Substitutions in a minibinder against Phenylacetic acid degradation B

Target sequence: MTTQLLLRYDSFDQGAHDSHAEDRANAGLTQLQMWREGTGTRWVLFDVNDVARAKAWVDKETGLGHGPAASHMLETA

Starting binder: SRARIALLANRLARRLAEAGDVRGVARVARALLEAGYSSLHVDHMVDRADKSGPDDEKIEFFRELRDHLAGDPAATKLIKYITRAIRRLEAQ

In silico complex, binder last:
Amino acid sequence: MTTQLLLRYDSFDQGAHDSHAEDRANAGLTQLQMWREGTGTRWVLFDVNDVARAKAWVDKETGLGHGPAASHMLETA
Amino acid sequence: SRARIALLANRLARRLAEAGDVRGVARVARALLEAGYSSLHVDHMVDRADKSGPDDEKIEFFRELRDHLAGDPAATKLIKYITRAIRRLEAQ
């Protein structure tokens, strides 16, 4: 059984995302895939190695003003 | 590239925060903002500084940053975080 995190961003800054790569790794996130939807929506899928740290990371991003518009913690069925 | 420079700056800021060097973190944040990077590149530096170093240096950094970001609508939530952090630190 493995855990993934699926995020939707309705506004996305690639440079800022790239600059935070080490912070995400420290939260136990490994990026698996990224998709564009329409002109502004970005979906990102992560493998999750630490659920508590991943949730804390999403909350921190949200508190700092650039968190995802949707967050789905998923488990393999 | 700009993304690589911001990544290395965030790495440096993390190392400086781990050493308790809040003024070092402030210098890195200032350099990015002066080079035209958005507040989105420095928000984690605020979080790191808040968790490290002397309170007077944190207040100094947060006040300077808030002044720099004044009037930037993209920084509204970061300014709110900083304002709360200053109040918390001053109340101790």

Every structure and effect described here was derived from computer predictions of the interface, and none was measured.

Round 1. In the presence of N10→Q + K77→V, predicted binding to the target appeared unaffected. The first substitution lengthened an amide side chain in the binder's helix 1, and the second replaced a lysine in helix 5 with a small, branched hydrophobic residue. Neither the starting binder nor the variant settled into a reliable position on the target, so there were no contacts to compare. The starting binder remained the best design so far.

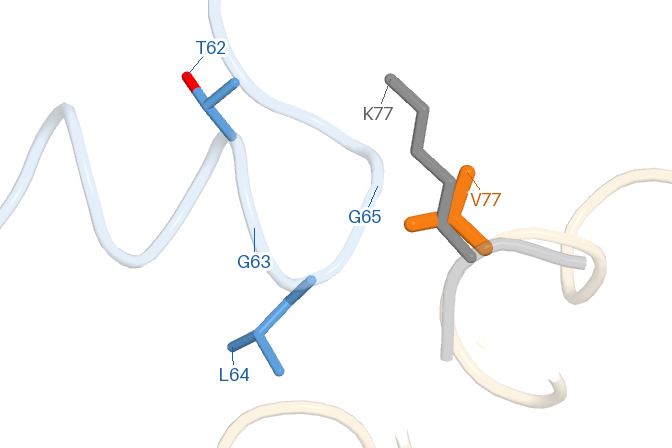
Binder substitution K77→V near target T62, G63, L64 and G65, with the old side chain gray, the new one orange and the target's residues blue. Dashes in these pictures mark polar contacts in a single prediction; the description keeps to bonds found in a majority of the models.

Round 2. For the A6→I + L7→A + D43→N + R48→L variant, the predicted strength of binding shrank. The substitutions shifted bulk from position 7 to position 6 in helix 1 and removed both a negative and a positive charge from helix 3. The placement on the target was still uncertain, so contacts could not explain the decline, and the variant was dropped.

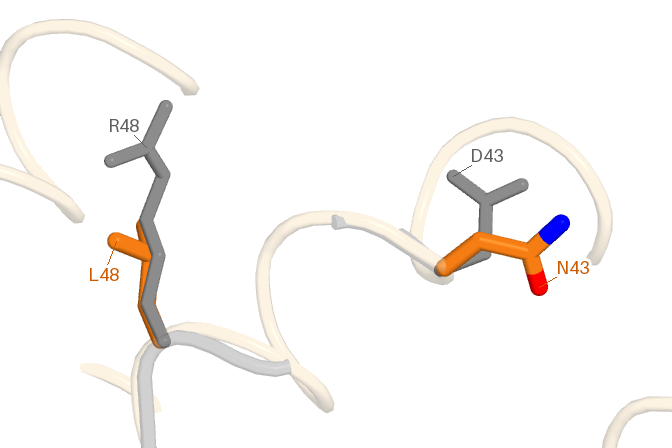
D43→N + R48→L, with the old binder laid onto the new pose and no target residue close enough to draw.

Round 3. L7→A + N10→K + S38→R made predicted binding weaker. This set trimmed the leucine in helix 1 and added positive charges at position 10 and in the loop before helix 3, again without producing a dependable binding mode. It shared L7→A with round 2, which hinted that a small side chain there was unhelpful, although neither round tested that alone. The starting binder was kept.

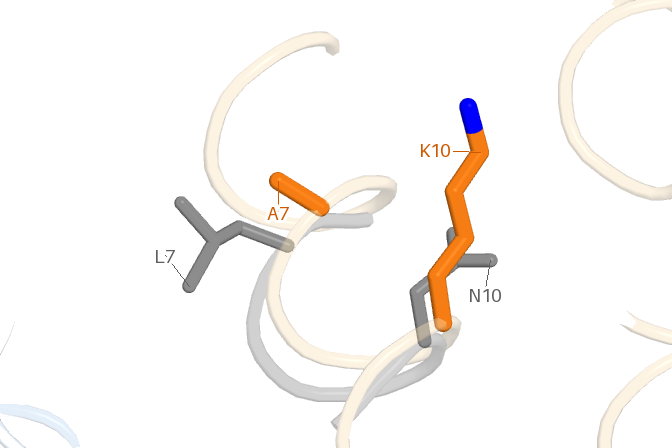
L7→A + N10→K, with the old binder laid onto the new pose and no target residue within drawing range.

Round 4. In the presence of L7→F + N10→Q + L40→P + R48→Y, predicted binding appeared greatly enhanced, and the binder took up a well-defined position for the first time. In helix 1, F7 lay against target E22, while Q10 packed against target S19 and H20 and hydrogen-bonded to them. In helix 3, Y48 rested on target D23 and hydrogen-bonded to it, and P40 just grazed target D13, A16 and H20.

Aromatic rings offer broad surfaces for covering a target helix, and tyrosine adds a hydroxyl that suits a carboxylate. Proline may have steadied the start of helix 3. N10→Q had already appeared in round 1 without a gain, so it was probably not sufficient alone. All four substitutions were carried forward.

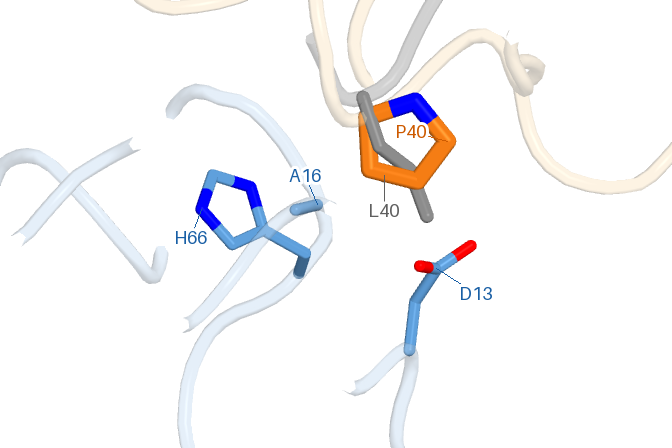
L40→P with target D13, A16 and H66.

Round 5. For the L78→W + Y81→I variant, the predicted strength of binding shrank sharply, and the defined pose was lost. Both positions lie in helix 5. Binder Y81 had hydrogen-bonded to target K60 and covered G63 and L64, whereas L78 had only brushed L64. Isoleucine has neither the reach nor the hydroxyl of tyrosine, which could explain the loss, but the bulky tryptophan might also have disturbed the helix's packing. The round 4 design stayed in place.

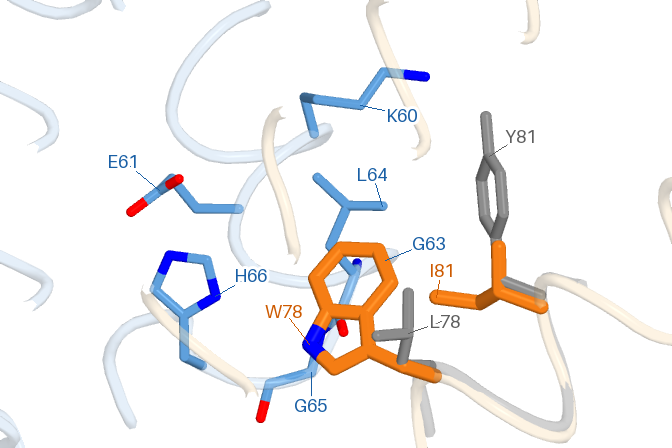
Y81→I + L78→W laid onto the earlier design's pose, with target K60, E61, G63, L64, G65 and H66.

Round 6. D43→S + K77→Q made predicted binding stronger. In helix 3, serine kept the aspartate's hydrogen bond to target H66 and its contact with L64, though it no longer packed against H66. In helix 5, glutamine lay against target G65 as the lysine had, and added a hydrogen bond to the backbone of G63. Elsewhere, binder F7 gained contact with target S19 and the P40 backbone hydrogen-bonded to H20, while Q10 stopped packing against H20.

Glycines leave their backbone accessible, which plausibly suited the glutamine amide, and a neutral serine may have been easier to bury beside a leucine than a carboxylate. The pair was kept, with the credit shared.

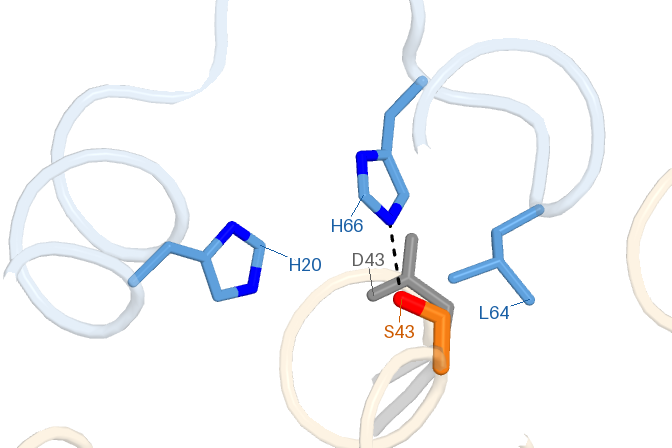
D43→S with target H20, L64 and H66.

Round 7. In the presence of A6→G + R11→E + R14→F, predicted binding appeared severely diminished, and no reliable pose remained. Binder R11 had formed a salt bridge with target E22, and R14 with E22 and D23, while A6 had scarcely reached S19. The variant removed both positive charges from this part of helix 1 and put a negative one opposite the acidic patch. That was the likeliest cause, although glycine could also have loosened the helix. The set was discarded.

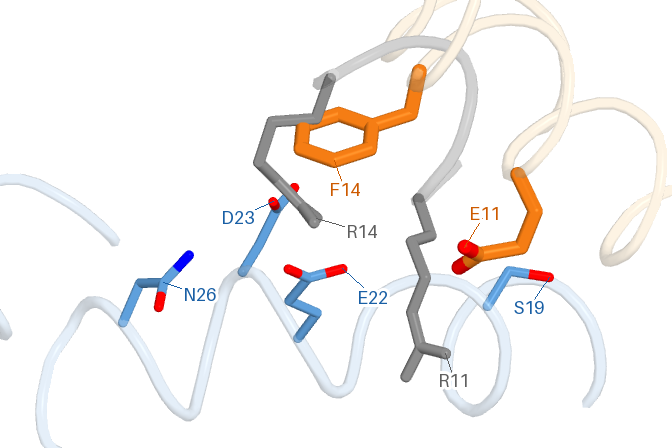
R14→F + R11→E with target S19, E22, D23 and N26.

Round 8. For the A3→S + L8→R variant, the predicted strength of binding grew. Position 3, near the start of helix 1, only skimmed target D18 as either alanine or serine, and position 8 made no lasting target contact before or after. The contacts therefore did not explain the gain. An extra positive charge might have favored the approach to an acidic surface, but that was only a guess. This became the best design so far.

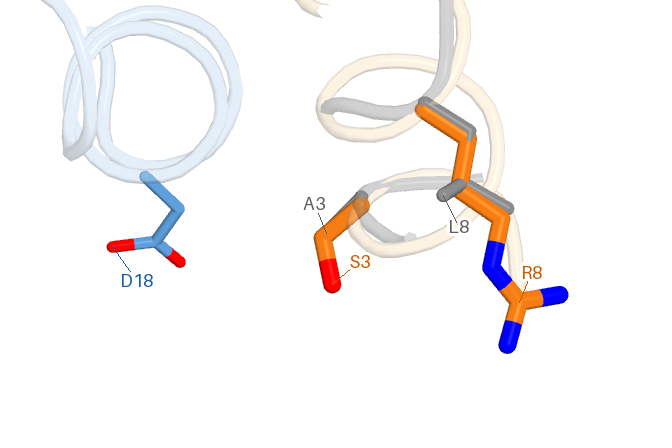
A3→S + L8→R with target D18.

Round 9. A6→L + R14→A + H41→V made predicted binding much weaker, leaving the binder without a settled position. Alanine could not replace the salt bridge from binder R14 to target E22. In helix 3, H41 had packed against target G15 and A16 and hydrogen-bonded to the A16 backbone, and a short, branched valine may have covered that patch poorly. Leucine also added bulk where A6 had been just in reach of target S19. Any of these could have contributed, and none was kept.

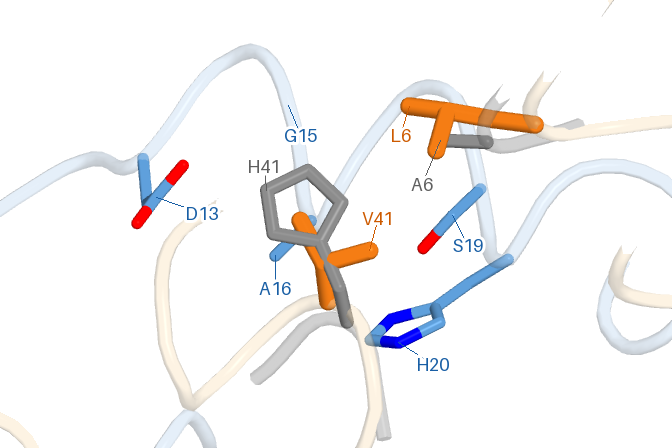
H41→V + A6→L with target D13, G15, A16, S19 and H20.

Round 10. In the presence of P40→V + L78→M, predicted binding appeared strongly diminished, although the binder still docked in a defined way. V40 kept the proline's backbone hydrogen bond to target H20 and its contact with H66, and added contact with A16. M78 brushed target L64 just as leucine had.

The surrounding contacts shifted. Binder Q10 gained packing against target H20, S43 gained packing against H66, and H44 hydrogen-bonded to D23. Meanwhile, F7 lost contact with target A21, H41 lost its hydrogen bond to A16, and H44 came away from L64. This mixed exchange did not account for so large a drop, though proline's rigidity may have mattered. The round 8 design was retained.

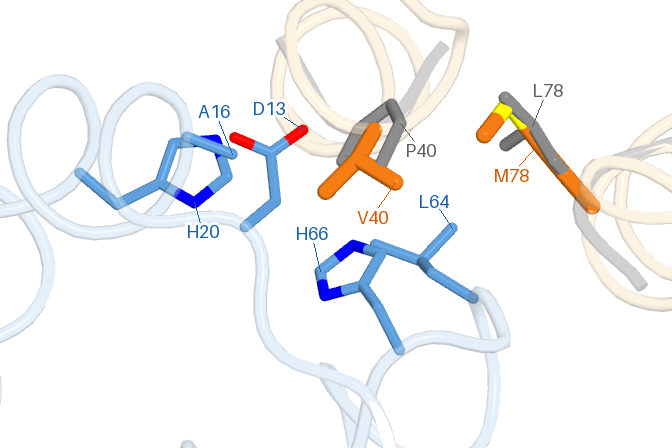
P40→V + L78→M with target D13, A16, H20, L64 and H66.

Round 11. For the E18→R + S39→V + H41→M variant, the predicted strength of binding grew. Only position 41 touched the target consistently. Methionine covered target G15 and A16 as histidine had, but without the backbone hydrogen bond, so that bond was evidently dispensable here. Binder S3 gained contact with target G15, and hydrogen bonds formed from Q10 to S19 and from H44 to D23. Binder S38 lost a hydrogen bond to target D13, and S43 lost contact with L64.

A long, flexible, nonpolar side chain may fit over these small target residues better than the valine of round 9. The charge reversal at position 18 in helix 1 or the valine at position 39 in helix 3 could also have helped indirectly. All three were carried forward.

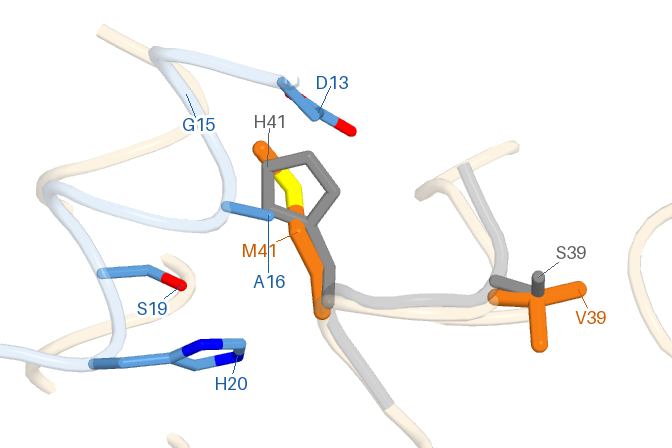
H41→M + S39→V with target D13, G15, A16, S19 and H20.

Round 12. R14→Q + Q77→V + L78→I + Y81→M made predicted binding far weaker, and the placement became uncertain. Neutral glutamine could not reproduce the salt bridges from binder R14 to target E22 and D23. In helix 5, valine could not make the Q77 hydrogen bond to the target G63 backbone, and methionine lacked the ring and hydroxyl that Y81 had presented to K60, G63 and L64. L78 had made only a glancing contact with L64. With both helices altered, no single cause could be picked out, and the variant was dropped.

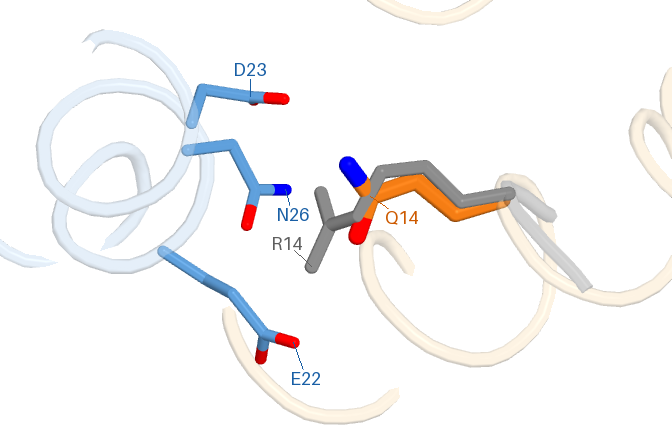
R14→Q laid onto the earlier design's pose, with target E22, D23 and N26.

Round 13. In the presence of Y37→F + M45→F, predicted binding appeared essentially unaffected. Position 37 lies in the loop before helix 3 and position 45 within that helix. Neither had a persistent target contact before or after, which probably explained why the phenylalanines were tolerated but added nothing. The best design so far was unchanged.

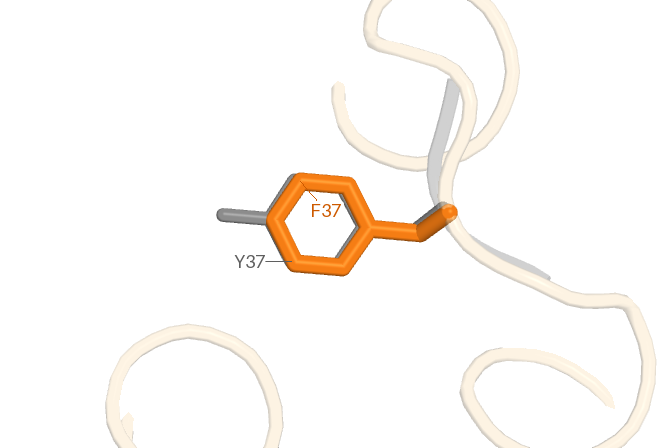
Y37→F, with no target residue near enough to show.

Round 14. For the A6→M + F7→L + P40→D + Y81→F variant, the predicted strength of binding fell steeply, and the pose could no longer be trusted. Leucine offered less surface than the F7 ring, which had spanned target S19, A21 and E22, and methionine added bulk near S19. Aspartate put a negative charge where P40 had met target H20 and H66, close to D13. Phenylalanine kept the ring at position 81 but lost the hydroxyl that could bond to target K60. With three other changes present, this did not show that the hydroxyl was essential. None was adopted.

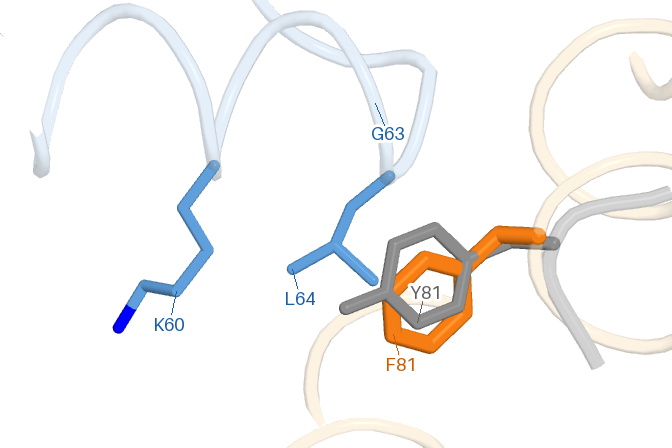
Y81→F with target K60, G63 and L64.

Round 15. A31→R + K51→Q + D55→N made predicted binding no different. These positions, in helices 2, 3 and 4 respectively, had no steady contact with the target in either design. Binder Q10 lost its hydrogen bond to target S19 at no evident cost. The set made the binder more positive overall, so added charge was apparently not enough in itself to help. The round 11 design stayed.

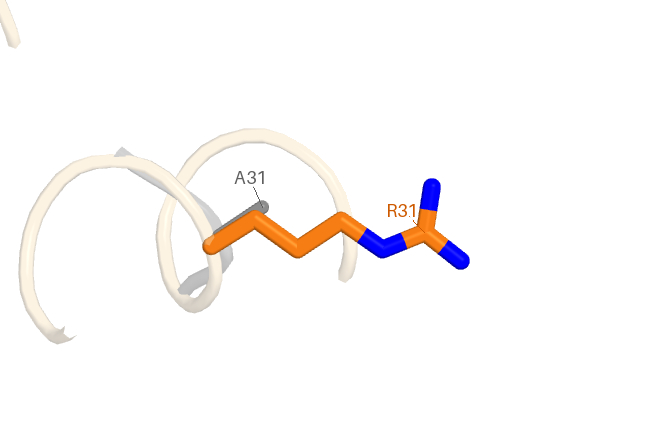
A31→R, with no target residue close enough to draw.

Round 16. In the presence of F7→Y + R11→N + R14→N + S43→I, predicted binding appeared greatly diminished, with no dependable pose. Short, neutral asparagines replaced the arginines that had paired with target E22 and D23, echoing round 7. Isoleucine also removed the hydroxyl through which binder S43 had bonded to target H66, and tyrosine added one to the ring lying over S19, A21 and E22. The lost salt bridges were a plausible cause, so the result said little about tyrosine itself. The variant was set aside.

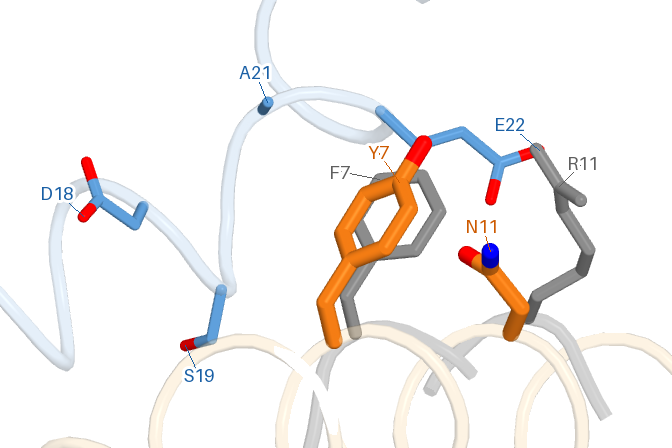
F7→Y + R11→N with target D18, S19, A21 and E22.

Round 17. For the S3→D + F7→S + Q77→R + L78→V variant, the predicted strength of binding shrank drastically, and the binder again lacked a clear position. Serine removed the F7 ring from target S19, A21 and E22. Aspartate placed a negative charge where S3 had touched target G15, near acidic D18. In helix 5, a longer, charged arginine replaced the glutamine that had fitted against target G63 and G65, and valine shortened the side chain skimming L64. Several of these could have hurt, and none was kept.

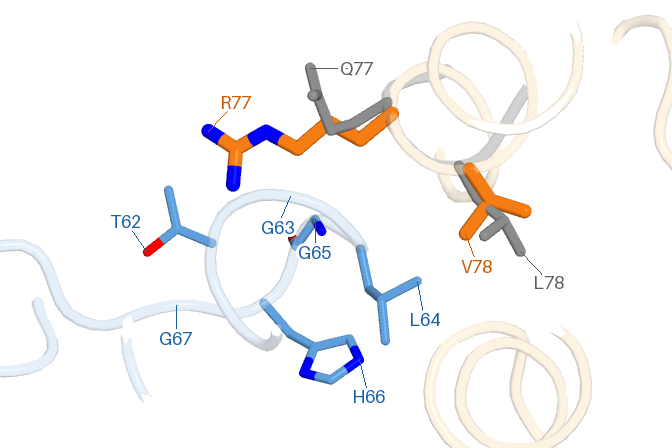
Q77→R + L78→V laid onto the earlier design's pose, with target T62, G63, L64, G65, H66 and G67.

The best design overall came from round 11 and combined the substitutions of rounds 4, 6, 8 and 11. It had a confidently modelled interface and was predicted to bind far better than the starting binder.

Final binder: SRSRIAFRAQRLARRLARAGDVRGVARVARALLEAGYSVPMVSHMVDYADKSGPDDEKIEFFRELRDHLAGDPAATQLIKYITRAIRRLEAQ

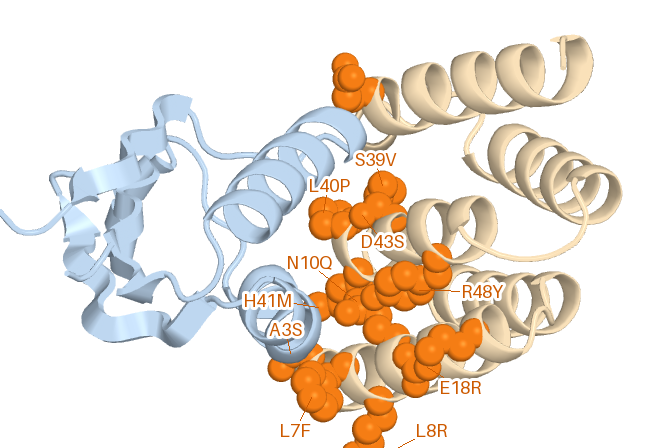
The whole final complex, with the target pale blue, the binder pale orange and the side chains that differ from the start as orange spheres.

The predictions favored a binder that engaged two stretches of the target, G15 to D23 and K60 to H66. On the first, they favored an aromatic ring at binder position 7 over target S19, A21 and E22, a glutamine at position 10 beside S19, and arginines at 11 and 14 facing the acidic E22 and D23. Binder Y48 added a hydrogen bond to D23, while a small S3 and a flexible, nonpolar M41 covered the area around G15 and A16.

On the second stretch, the favored side chains were neutral hydrogen bonders: a small serine at binder position 43 for target H66, a glutamine at 77 for the G63 backbone, and a tyrosine at 81 that bonded to K60 while covering G63 and L64. Binder P40 and H44 bridged the two stretches, with P40 meeting target H20 and H66, and H44 meeting H20, D23, E61 and L64. Binder D47 formed a salt bridge with K60, but neither it nor H44 was ever varied.

The predictions disfavored variants that removed the helix 1 arginines, shrank F7, or replaced P40 or Y81. Every variant that altered A6 or L78 also fared worse, despite their light contacts. All of these substitutions came in groups, so they are best read as cautions about each position, and whether any of the designs really binds remains untested.